Mutational analysis of a minibinder against the molybdopterin synthase catalytic subunit

The binder covered a surface of the gammaproteobacterial molybdopterin synthase catalytic subunit where helices, loops and strands meet. This patch presented a tyrosine, a tryptophan and a leucine for packing, along with charged side chains and backbone groups available for hydrogen bonding. All structures and binding effects described here were predicted by computation, and none was measured.

Target sequence: MHLTAEPLDLDALLAETEDETCGALVAFGGTVRLANAGKTVASMDYSAYGPLAARTMADIEAETLEAFDIRHCRMVHRTGRLVLGEVSVYIVVRGVHRAPAFAAAEHALEELKARVAVWKNETYSDGSQAYLEGTELARPERSRN

Starting binder, 63 residues: DNFSEEEQKILLEAAKEFYEIHDREGLKTAKEQNKVARELFKKYGINSAKAFFEAASKYEAQQ

Predicted complex (target, then binder):
Amino acid sequence: MHLTAEPLDLDALLAETEDETCGALVAFGGTVRLANAGKTVASMDYSAYGPLAARTMADIEAETLEAFDIRHCRMVHRTGRLVLGEVSVYIVVRGVHRAPAFAAAEHALEELKARVAVWKNETYSDGSQAYLEGTELARPERSRN
Amino acid sequence: DNFSEEEQKILLEAAKEFYEIHDREGLKTAKEQNKVARELFKKYGINSAKAFFEAASKYEAQQ
Repeated sequence: MHLTAEPLDLDALLAETEDETCGALVAFGGTVRLANAGKTVASMDYSAYGPLAARTMADIEAETLEAFDIRHCRMVHRTGRLVLGEVSVYIVVRGVHRAPAFAAAEHALEELKARVAVWKNETYSDGSQAYLEGTELARPERSRN
Repeated sequence: DNFSEEEQKILLEAAKEFYEIHDREGLKTAKEQNKVARELFKKYGINSAKAFFEAASKYEAQQ
């Protein structure tokens, strides 16, 4: 499963990738954050080309497993309406050693951002909206005030 | 969905064209896919990206 309208379940991803041969676990989570472009974000709606996005995510997982010395790579993106603090995407990587696991997680994230078309509609606390293209994952906060 | 039968037909026609372009040109990136989608929104008079994505998902699931 790569896309779901339900809240993302990190515990399920960790259980699905549990592996006694692995000494490293890397998890990345993209969250809906308080501020964007000087406005307070109230909610965010994510839309994607369902089957196409899911196939692309599966391809990224397979390519990452092939390119890096890791044992597991899973990614799940949430669709629909999210509120402040909810997670829009998880990436979980497991490997024998930490260095390939970190590199693989970064690679999978960059490929997701480049290849999986996701549109998001931000609704602000004043009721205004903005449509944003692509996957914008957690970044340091930027304040205009 | 809340769309009329006519509106749903238009959305499915646009979705069909999106996948035809995707298959023909091998759209590999989100940027390329989104550029094509924006052109189709204009061509078909589509005002809701969410409605288009739902139609596109439905169209592909039927193939």

The starting binder engaged the target with three helices. From helix 1, F18 lay against target Y49, while Y19 and H22 met target L52. From helix 2, A30 made a backbone-to-backbone hydrogen bond with target A114, and N34, R38 and F41 gathered around target W119, with R38 also forming a salt bridge to target E133. From helix 3, A49 touched target W119, F52 touched target Y49, F53 spanned both, and E60 paired with target R55. Each mutant was made from, and compared with, the best design up to that point, called the incumbent. All mutations were in the binder.

1. The E60D mutant was predicted to leave the binder far better able to bind the target. In helix 3, the glutamate had rested on target P51 and L52, hydrogen-bonded to the L52 backbone and formed a salt bridge with target R55. Aspartate, shorter by one methylene, kept only the P51 packing and the salt bridge. Elsewhere, target R142 gained a salt bridge from binder E7 and packing from binder N47. The shorter acid may have allowed a better seating while preserving the charge pair, although its own contacts did not explain so large a gain. E60D was carried forward.

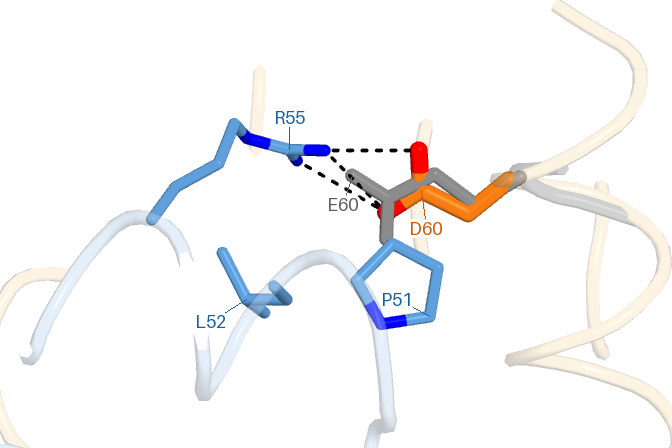
E60D beside target P51, L52 and R55, with the old binder laid onto the new pose, the old side chain in gray, the new one in orange and target residues in blue. The close-ups each come from a single predicted structure, whose polar contacts are dashed; a bond that most other predictions lack is treated as absent in the text.

2. The substitution set E32A+F53V outperformed the incumbent in predicted binding. Position 32 in helix 2 had no steady target contact as either residue. In helix 3, valine reached the same target residues as the phenylalanine had (S47, A48, Y49 and W119), suggesting that a large ring was unnecessary there. Binder S57 gained a hydrogen bond to the backbone of target A48, and the contacts with target R142 disappeared. A smaller side chain may have let helix 3 settle closer, but neither mutation was tested alone. Both were kept.

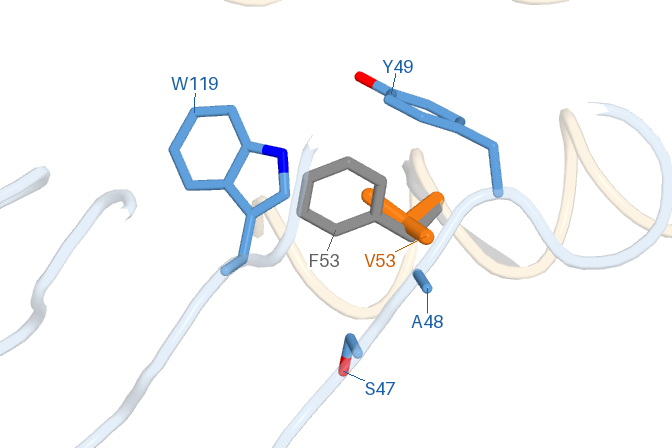
F53V with target S47, A48, Y49 and W119.

3. What D23E did to the binder was to keep its computed affinity about the same. Neither aspartate nor glutamate made a steady target contact from this helix 1 position, so the extra length apparently found no partner in this pose. The incumbent was retained.

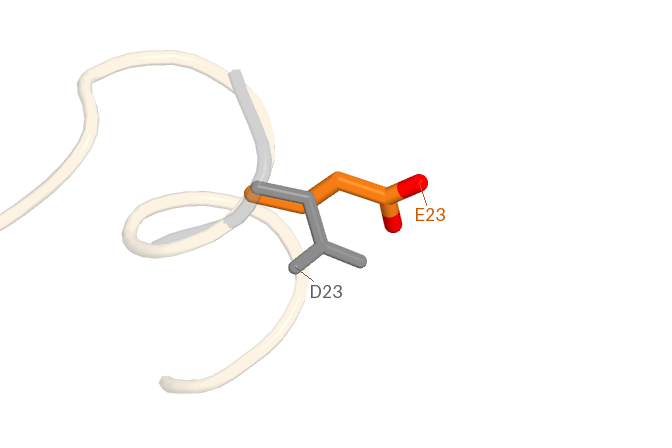
D23E, with no target residue near enough to be drawn.

4. The predicted effect of E13A+D23E+V53G was stronger binding. Position 13 in helix 1 had no steady contact before or after. Glycine at 53 gave up the valine's packing and only grazed target A48, the pose shifted, and E23 now formed a salt bridge with target R55. The backbone of binder A15 gained a hydrogen bond to target Y49, binder F18 reached target L52, and binder A30 reached target V116. In exchange, binder N34 and F41 stopped packing against target W119, and binder S57 lost its bond to target A48. Since D23E alone had been neutral, removing the valine plausibly permitted a pose in which the glutamate became useful, though the individual contributions were not separated. All three mutations entered the incumbent.

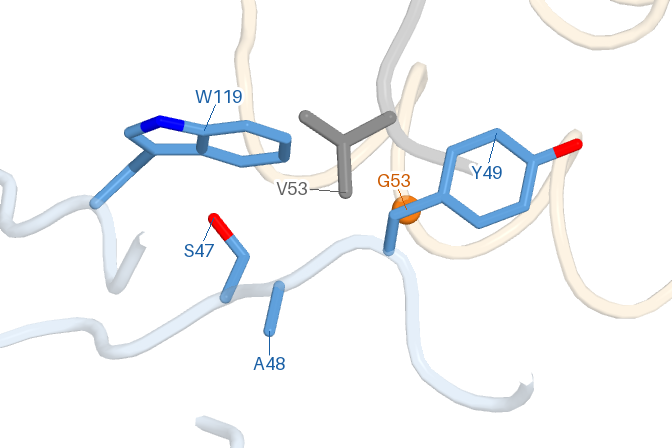
V53G with target S47, A48, Y49 and W119.

5. Binding was modelled for A15G+A30E+F52Y, which hurt it severely. The mutant could not be placed reliably on the target. In the incumbent, A15 had bonded through its backbone to target Y49, A30 had sat against target A114, V116 and A117, and F52 had contacted target Y49 and W119. Glycine could have loosened helix 1, glutamate could have crowded a close backbone approach, and tyrosine could have buried a hydroxyl without a partner. None was kept.

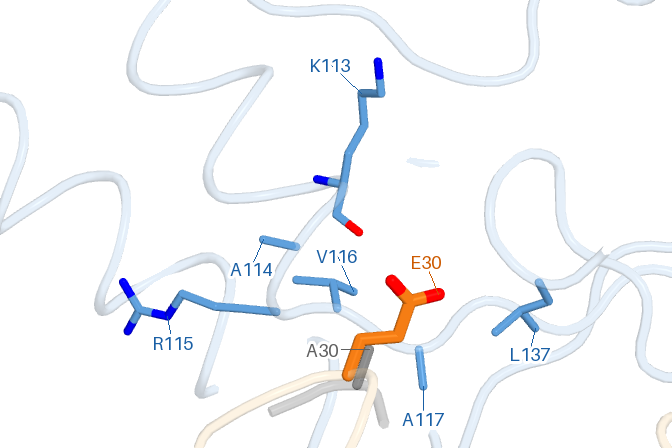
A30E with target K113, A114, R115, V116, A117 and L137.

6. The F18V+E23Y+T29I mutant was expected to be far less able to bind the target, and it was discarded. No dependable pose emerged. Valine probably could not span target Y49 and L52 as binder F18 had, and tyrosine at 23 removed the charge that had paired with target R55. Binder T29, in a loop, had only brushed target A114 and R115, making it a less obvious cause, although it could not be excluded.

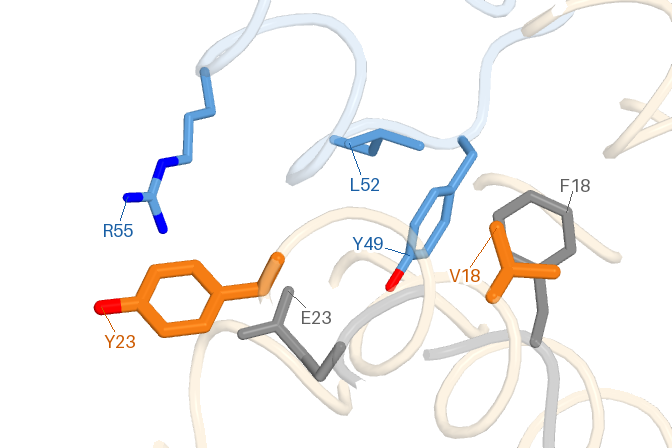
E23Y and F18V with target Y49, L52 and R55.

7. Set against the incumbent, G53A+A56L fell far short in predicted binding. Local contacts changed little: A53 lightly touched target S47 and A48, and L56 lay against target Y49 as the alanine had. The pose moved, however, and helix 1 lost the A15 bond to target Y49, the Y19 packing against target L52 and the E23 bridge to target R55. Added bulk on helix 3 appeared to have displaced the binder at the expense of another helix. The incumbent stood.

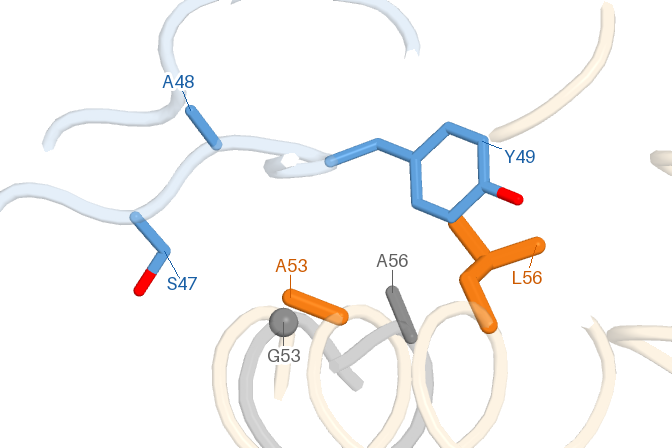
A56L and G53A with target S47, A48 and Y49.

8. F52L sharply lowered the binder's computed affinity and was rejected. The phenylalanine in helix 3 had packed against target Y49 and W119, whereas the leucine mutant had no trustworthy placement. Because this mutation came alone, it suggested that hydrophobic character was insufficient here, and that the size and flat face of the phenyl ring suited the aromatic target residues.

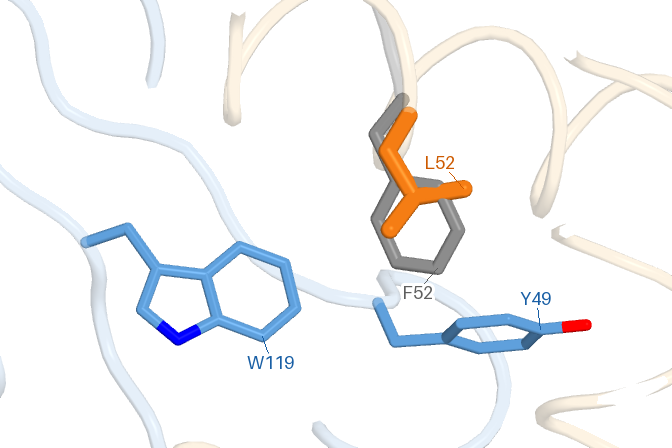
F52L with target Y49 and W119, the mutant laid onto the earlier design's pose.

9. The expected effect of A15T+K28E+F41L was much weaker binding. The mutant's pose was uncertain. Threonine, branched and less suited to a helix, may have disturbed the approach of the binder's A15 backbone to target Y49. Binder K28 in the loop and F41 in helix 2 had made only glancing contact with target R115 and Y131, respectively, though changing them might also have affected the binder's own fold. The set was dropped.

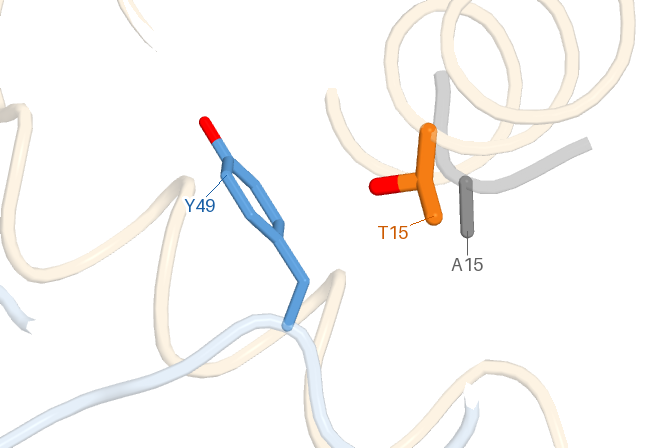
A15T with target Y49.

10. Binding was computed for R38M+A49G+F52M, which impaired it greatly. Methionine at 38 traded the salt bridge with target E133 for packing against target L137. Glycine at 49 barely reached target W119 and Y131, on which the alanine had rested, while M52 still contacted target Y49 and W119. Binder A30 gained packing against target R115, but polar links were lost from binder A15 to target Y49, binder E23 to target R55 and binder Q33 to the target R115 backbone. The new packing apparently did not compensate, and the incumbent remained.

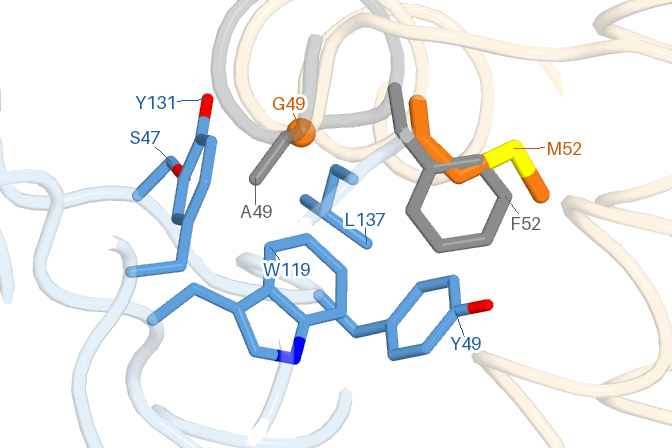
A49G and F52M with target S47, Y49, W119, Y131 and L137.

11. The A56W mutant was predicted to be far less able to bind the target. Alanine at this helix 3 position had fitted against target Y49, and with tryptophan no convincing pose was found. The simplest inference was that the space accommodated a methyl group but not an indole, consistent with the poor showing of the earlier mutant containing A56L. Alanine was retained.

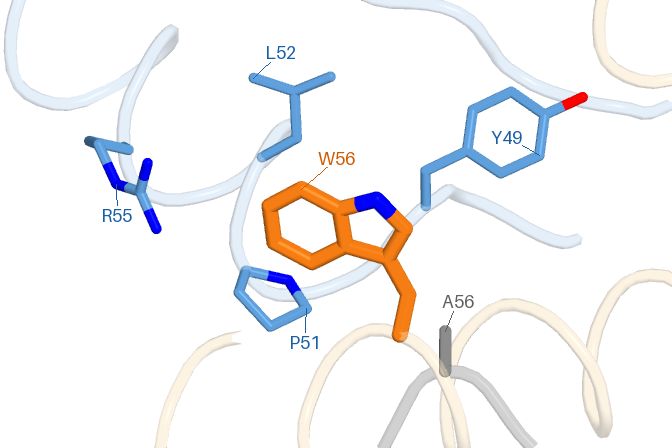
A56W with target Y49, P51, L52 and R55.

12. The single substitution E23D underperformed the incumbent by a wide margin in modelled binding. The glutamate had bridged to target R55, and the aspartate mutant could not be positioned with confidence. Charge was unchanged, so the shorter reach was the probable cause. The same two residues had been interchangeable in mutant 3, when neither contacted the target, which suggested that length mattered only once the pose had shifted. E23 stayed.

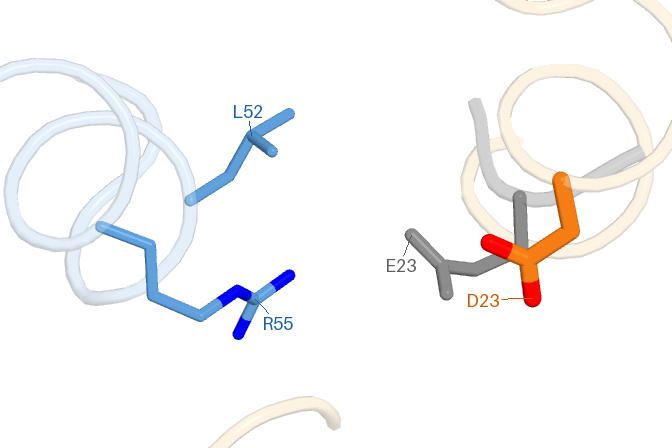
E23D with target L52 and R55.

13. A30W+Q33M greatly reduced the binder's predicted affinity, and no reliable complex was obtained. Both helix 2 residues had engaged the target's main chain, A30 at target A114 and Q33 at target R115 and A117. Tryptophan may have been too large for that close approach, and methionine lacked the amide with which glutamine forms hydrogen bonds. Either could have accounted for the loss, and neither was adopted.

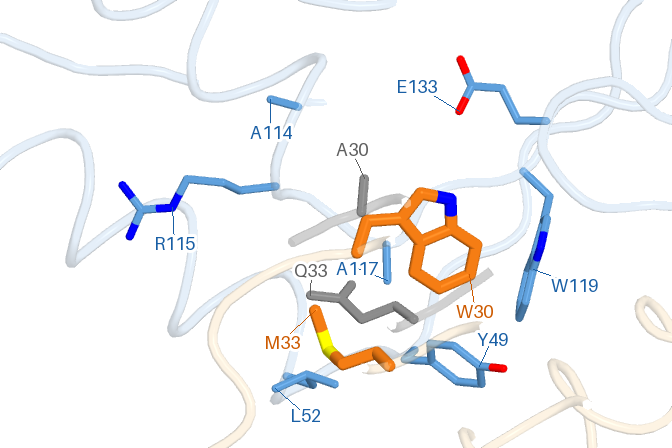
A30W and Q33M with nearby target residues, including A114, R115, A117 and W119.

14. The modelled effect of A15S+K50L was that binding became much weaker. The mutant lacked a well-defined pose. Binder K50 in helix 3 had only skimmed target S47, whereas binder A15 had supplied the backbone bond to target Y49. Serine, like glycine and threonine before it, favors a helix less than alanine does, which offered a common explanation. Position 15 was never changed alone, however, so a cost from replacing the lysine remained possible. The incumbent was unchanged.

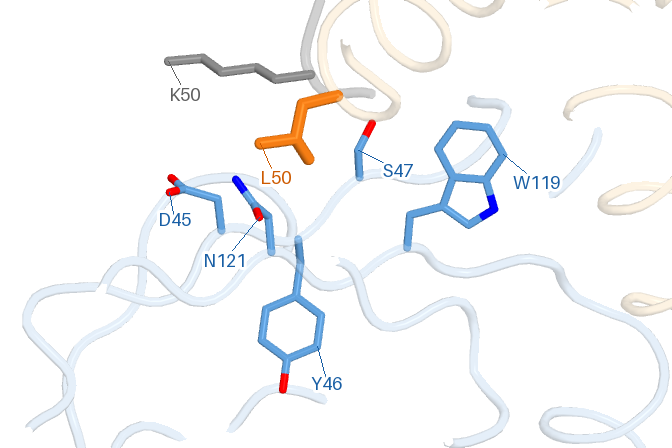
K50L with target D45, Y46, S47, W119 and N121.

15. Binding was predicted for H22D+N34E, which harmed it substantially and left the pose unresolved. Binder H22 had lain against target L52, and binder N34 had hydrogen-bonded to target W119 while touching target E133. Aspartate offered a poor surface for a leucine, and glutamate at 34 would probably have placed one negative charge beside another. The pair was not carried forward.

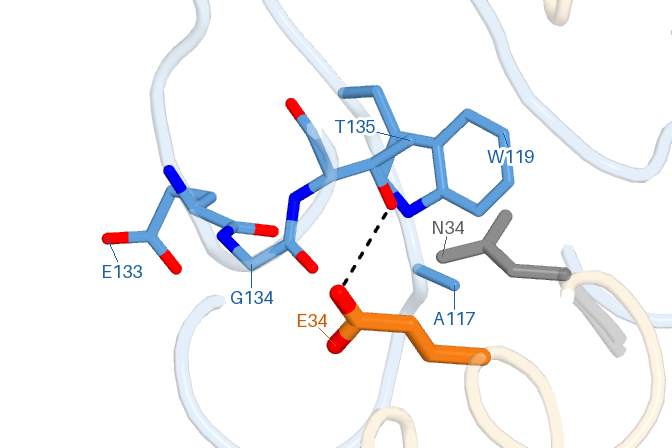
N34E with target A117, W119, E133, G134 and T135.

16. The E23D+K28R+N34M mutant was computed to be far less able to bind the target and was set aside. It had no credible pose. E23D had already been enough to cause a large loss, so little could be concluded about its companions. Methionine at 34 presumably forfeited the hydrogen bond to target W119, while arginine at 28 conserved the charge of a loop residue that had scarcely met target R115.

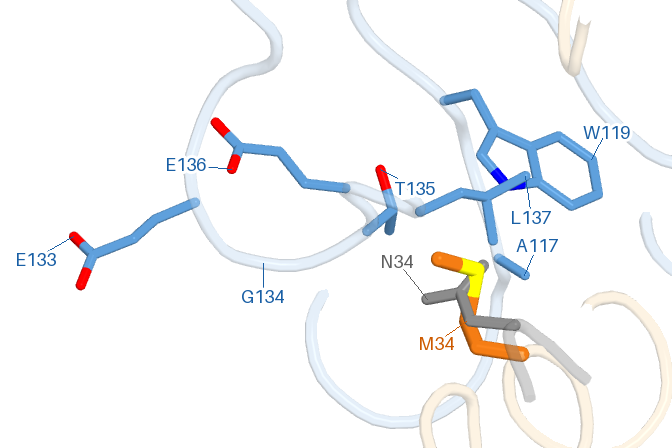
N34M with target A117, W119 and the stretch from E133 to L137.

17. In predicted binding, the set Q33R+N34L+A37S stood far below the incumbent, which was kept. The mutant's placement was unreliable. All three positions lay on the contact face of helix 2. Arginine may not have reproduced the glutamine's bonds to the backbone of target R115 and A117, leucine had no polar side chain to offer target W119, and serine put a hydroxyl where alanine had rested on that tryptophan. Their separate costs were unknown.

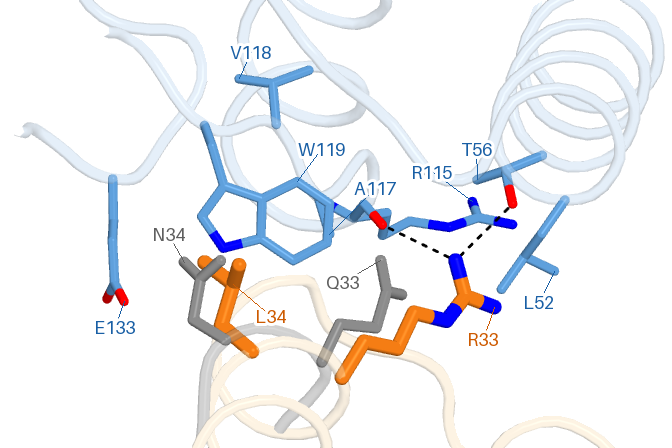
N34L and Q33R with nearby target residues, including R115, A117, W119 and E133.

18. H22V lowered the binder's expected affinity steeply. Valine still touched target L52 from helix 1, but the pose changed. Binder A30 moved its packing from target V116 to R115, binder N34 gained a hydrogen bond to target Y49, and binder D60 gained a salt bridge to target R55. Meanwhile, the bonds from binder A15 to target Y49 and from binder Q33 to the target R115 backbone were lost. Histidine thus seemed to help set the binder's alignment in a way that a short hydrophobic residue could not, and it was retained.

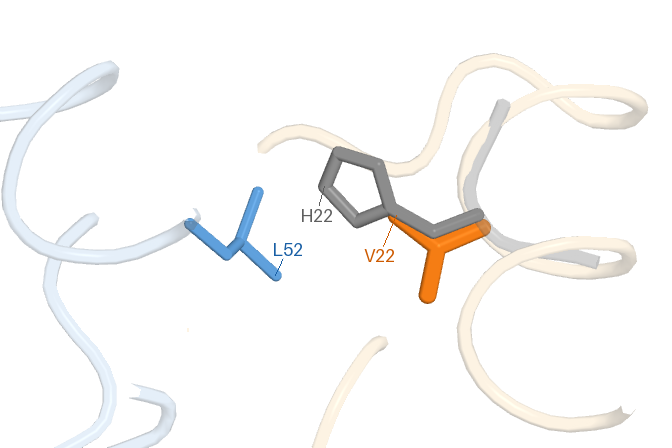
H22V with target L52, the old binder laid onto the new pose.

19. The predicted effect of A49P was much weaker binding. Proline preserved the alanine's packing against target W119 and Y131, so the local contacts did not explain the result. Farther away, binder Y19 left target L52 and binder Q33 lost its bond to the target A117 backbone, while binder A30 gained contact with target R115. The rigid ring may have altered the geometry of helix 3 enough to affect the other helices. The mutation was rejected.

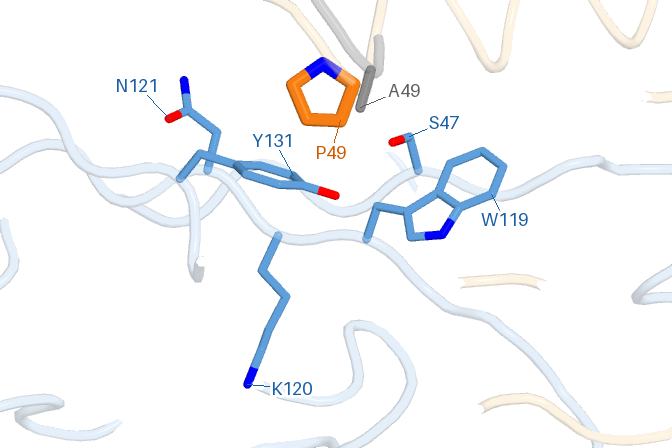
A49P with target S47, W119, K120, N121 and Y131.

The best design overall was mutant 4, which carried E13A+D23E+E32A+F53G+E60D relative to the start. It was predicted to bind far better than the starting binder, and its interface was modelled with confidence.

Final binder sequence: DNFSEEEQKILLAAAKEFYEIHEREGLKTAKAQNKVARELFKKYGINSAKAFGEAASKYDAQQ

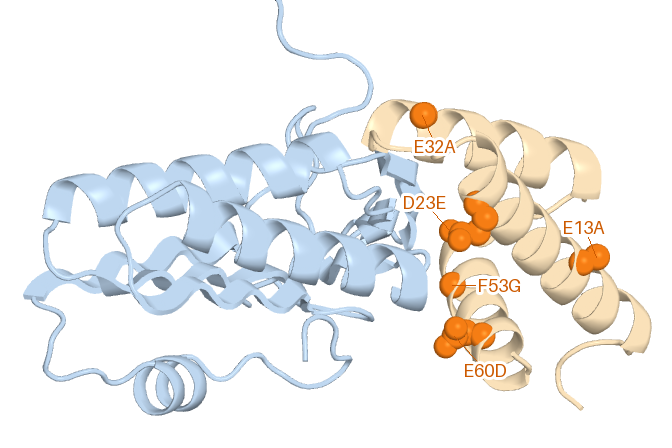
The whole final complex, with the target in pale blue, the binder in pale orange and the side chains that differ from the start as orange spheres.

The predictions favored a binder that covered target Y49, L52 and W119 with ring-bearing side chains. Binder F52 contacted target Y49 and W119, binder F18 joined target Y49 and L52, and binder Y19 and H22 completed the cover of target L52. Single mutations supported F52 and H22 most directly. Around these, the predictions favored small residues where the binder's helices ran close to the target: alanine at 15, 30, 37, 49 and 56, and glycine at 53. Of these small positions, only 49 and 56 were tested alone.

The favored polar contacts came from binder Q33 to the backbone of target R115 and A117, binder N34 to target W119, binder R38 to target E133, and a glutamate at binder position 23 long enough to reach target R55. At binder position 60, beside target P51, the shorter aspartate was preferred. The changes to avoid, according to the predictions, were bulk at binder position 56, proline at 49, aliphatic replacements for the rings at 22 and 52, and a shorter acid at 23. Combined mutations also argued, less specifically, against replacing the other close-fitting small residues or giving up the amides at 33 and 34.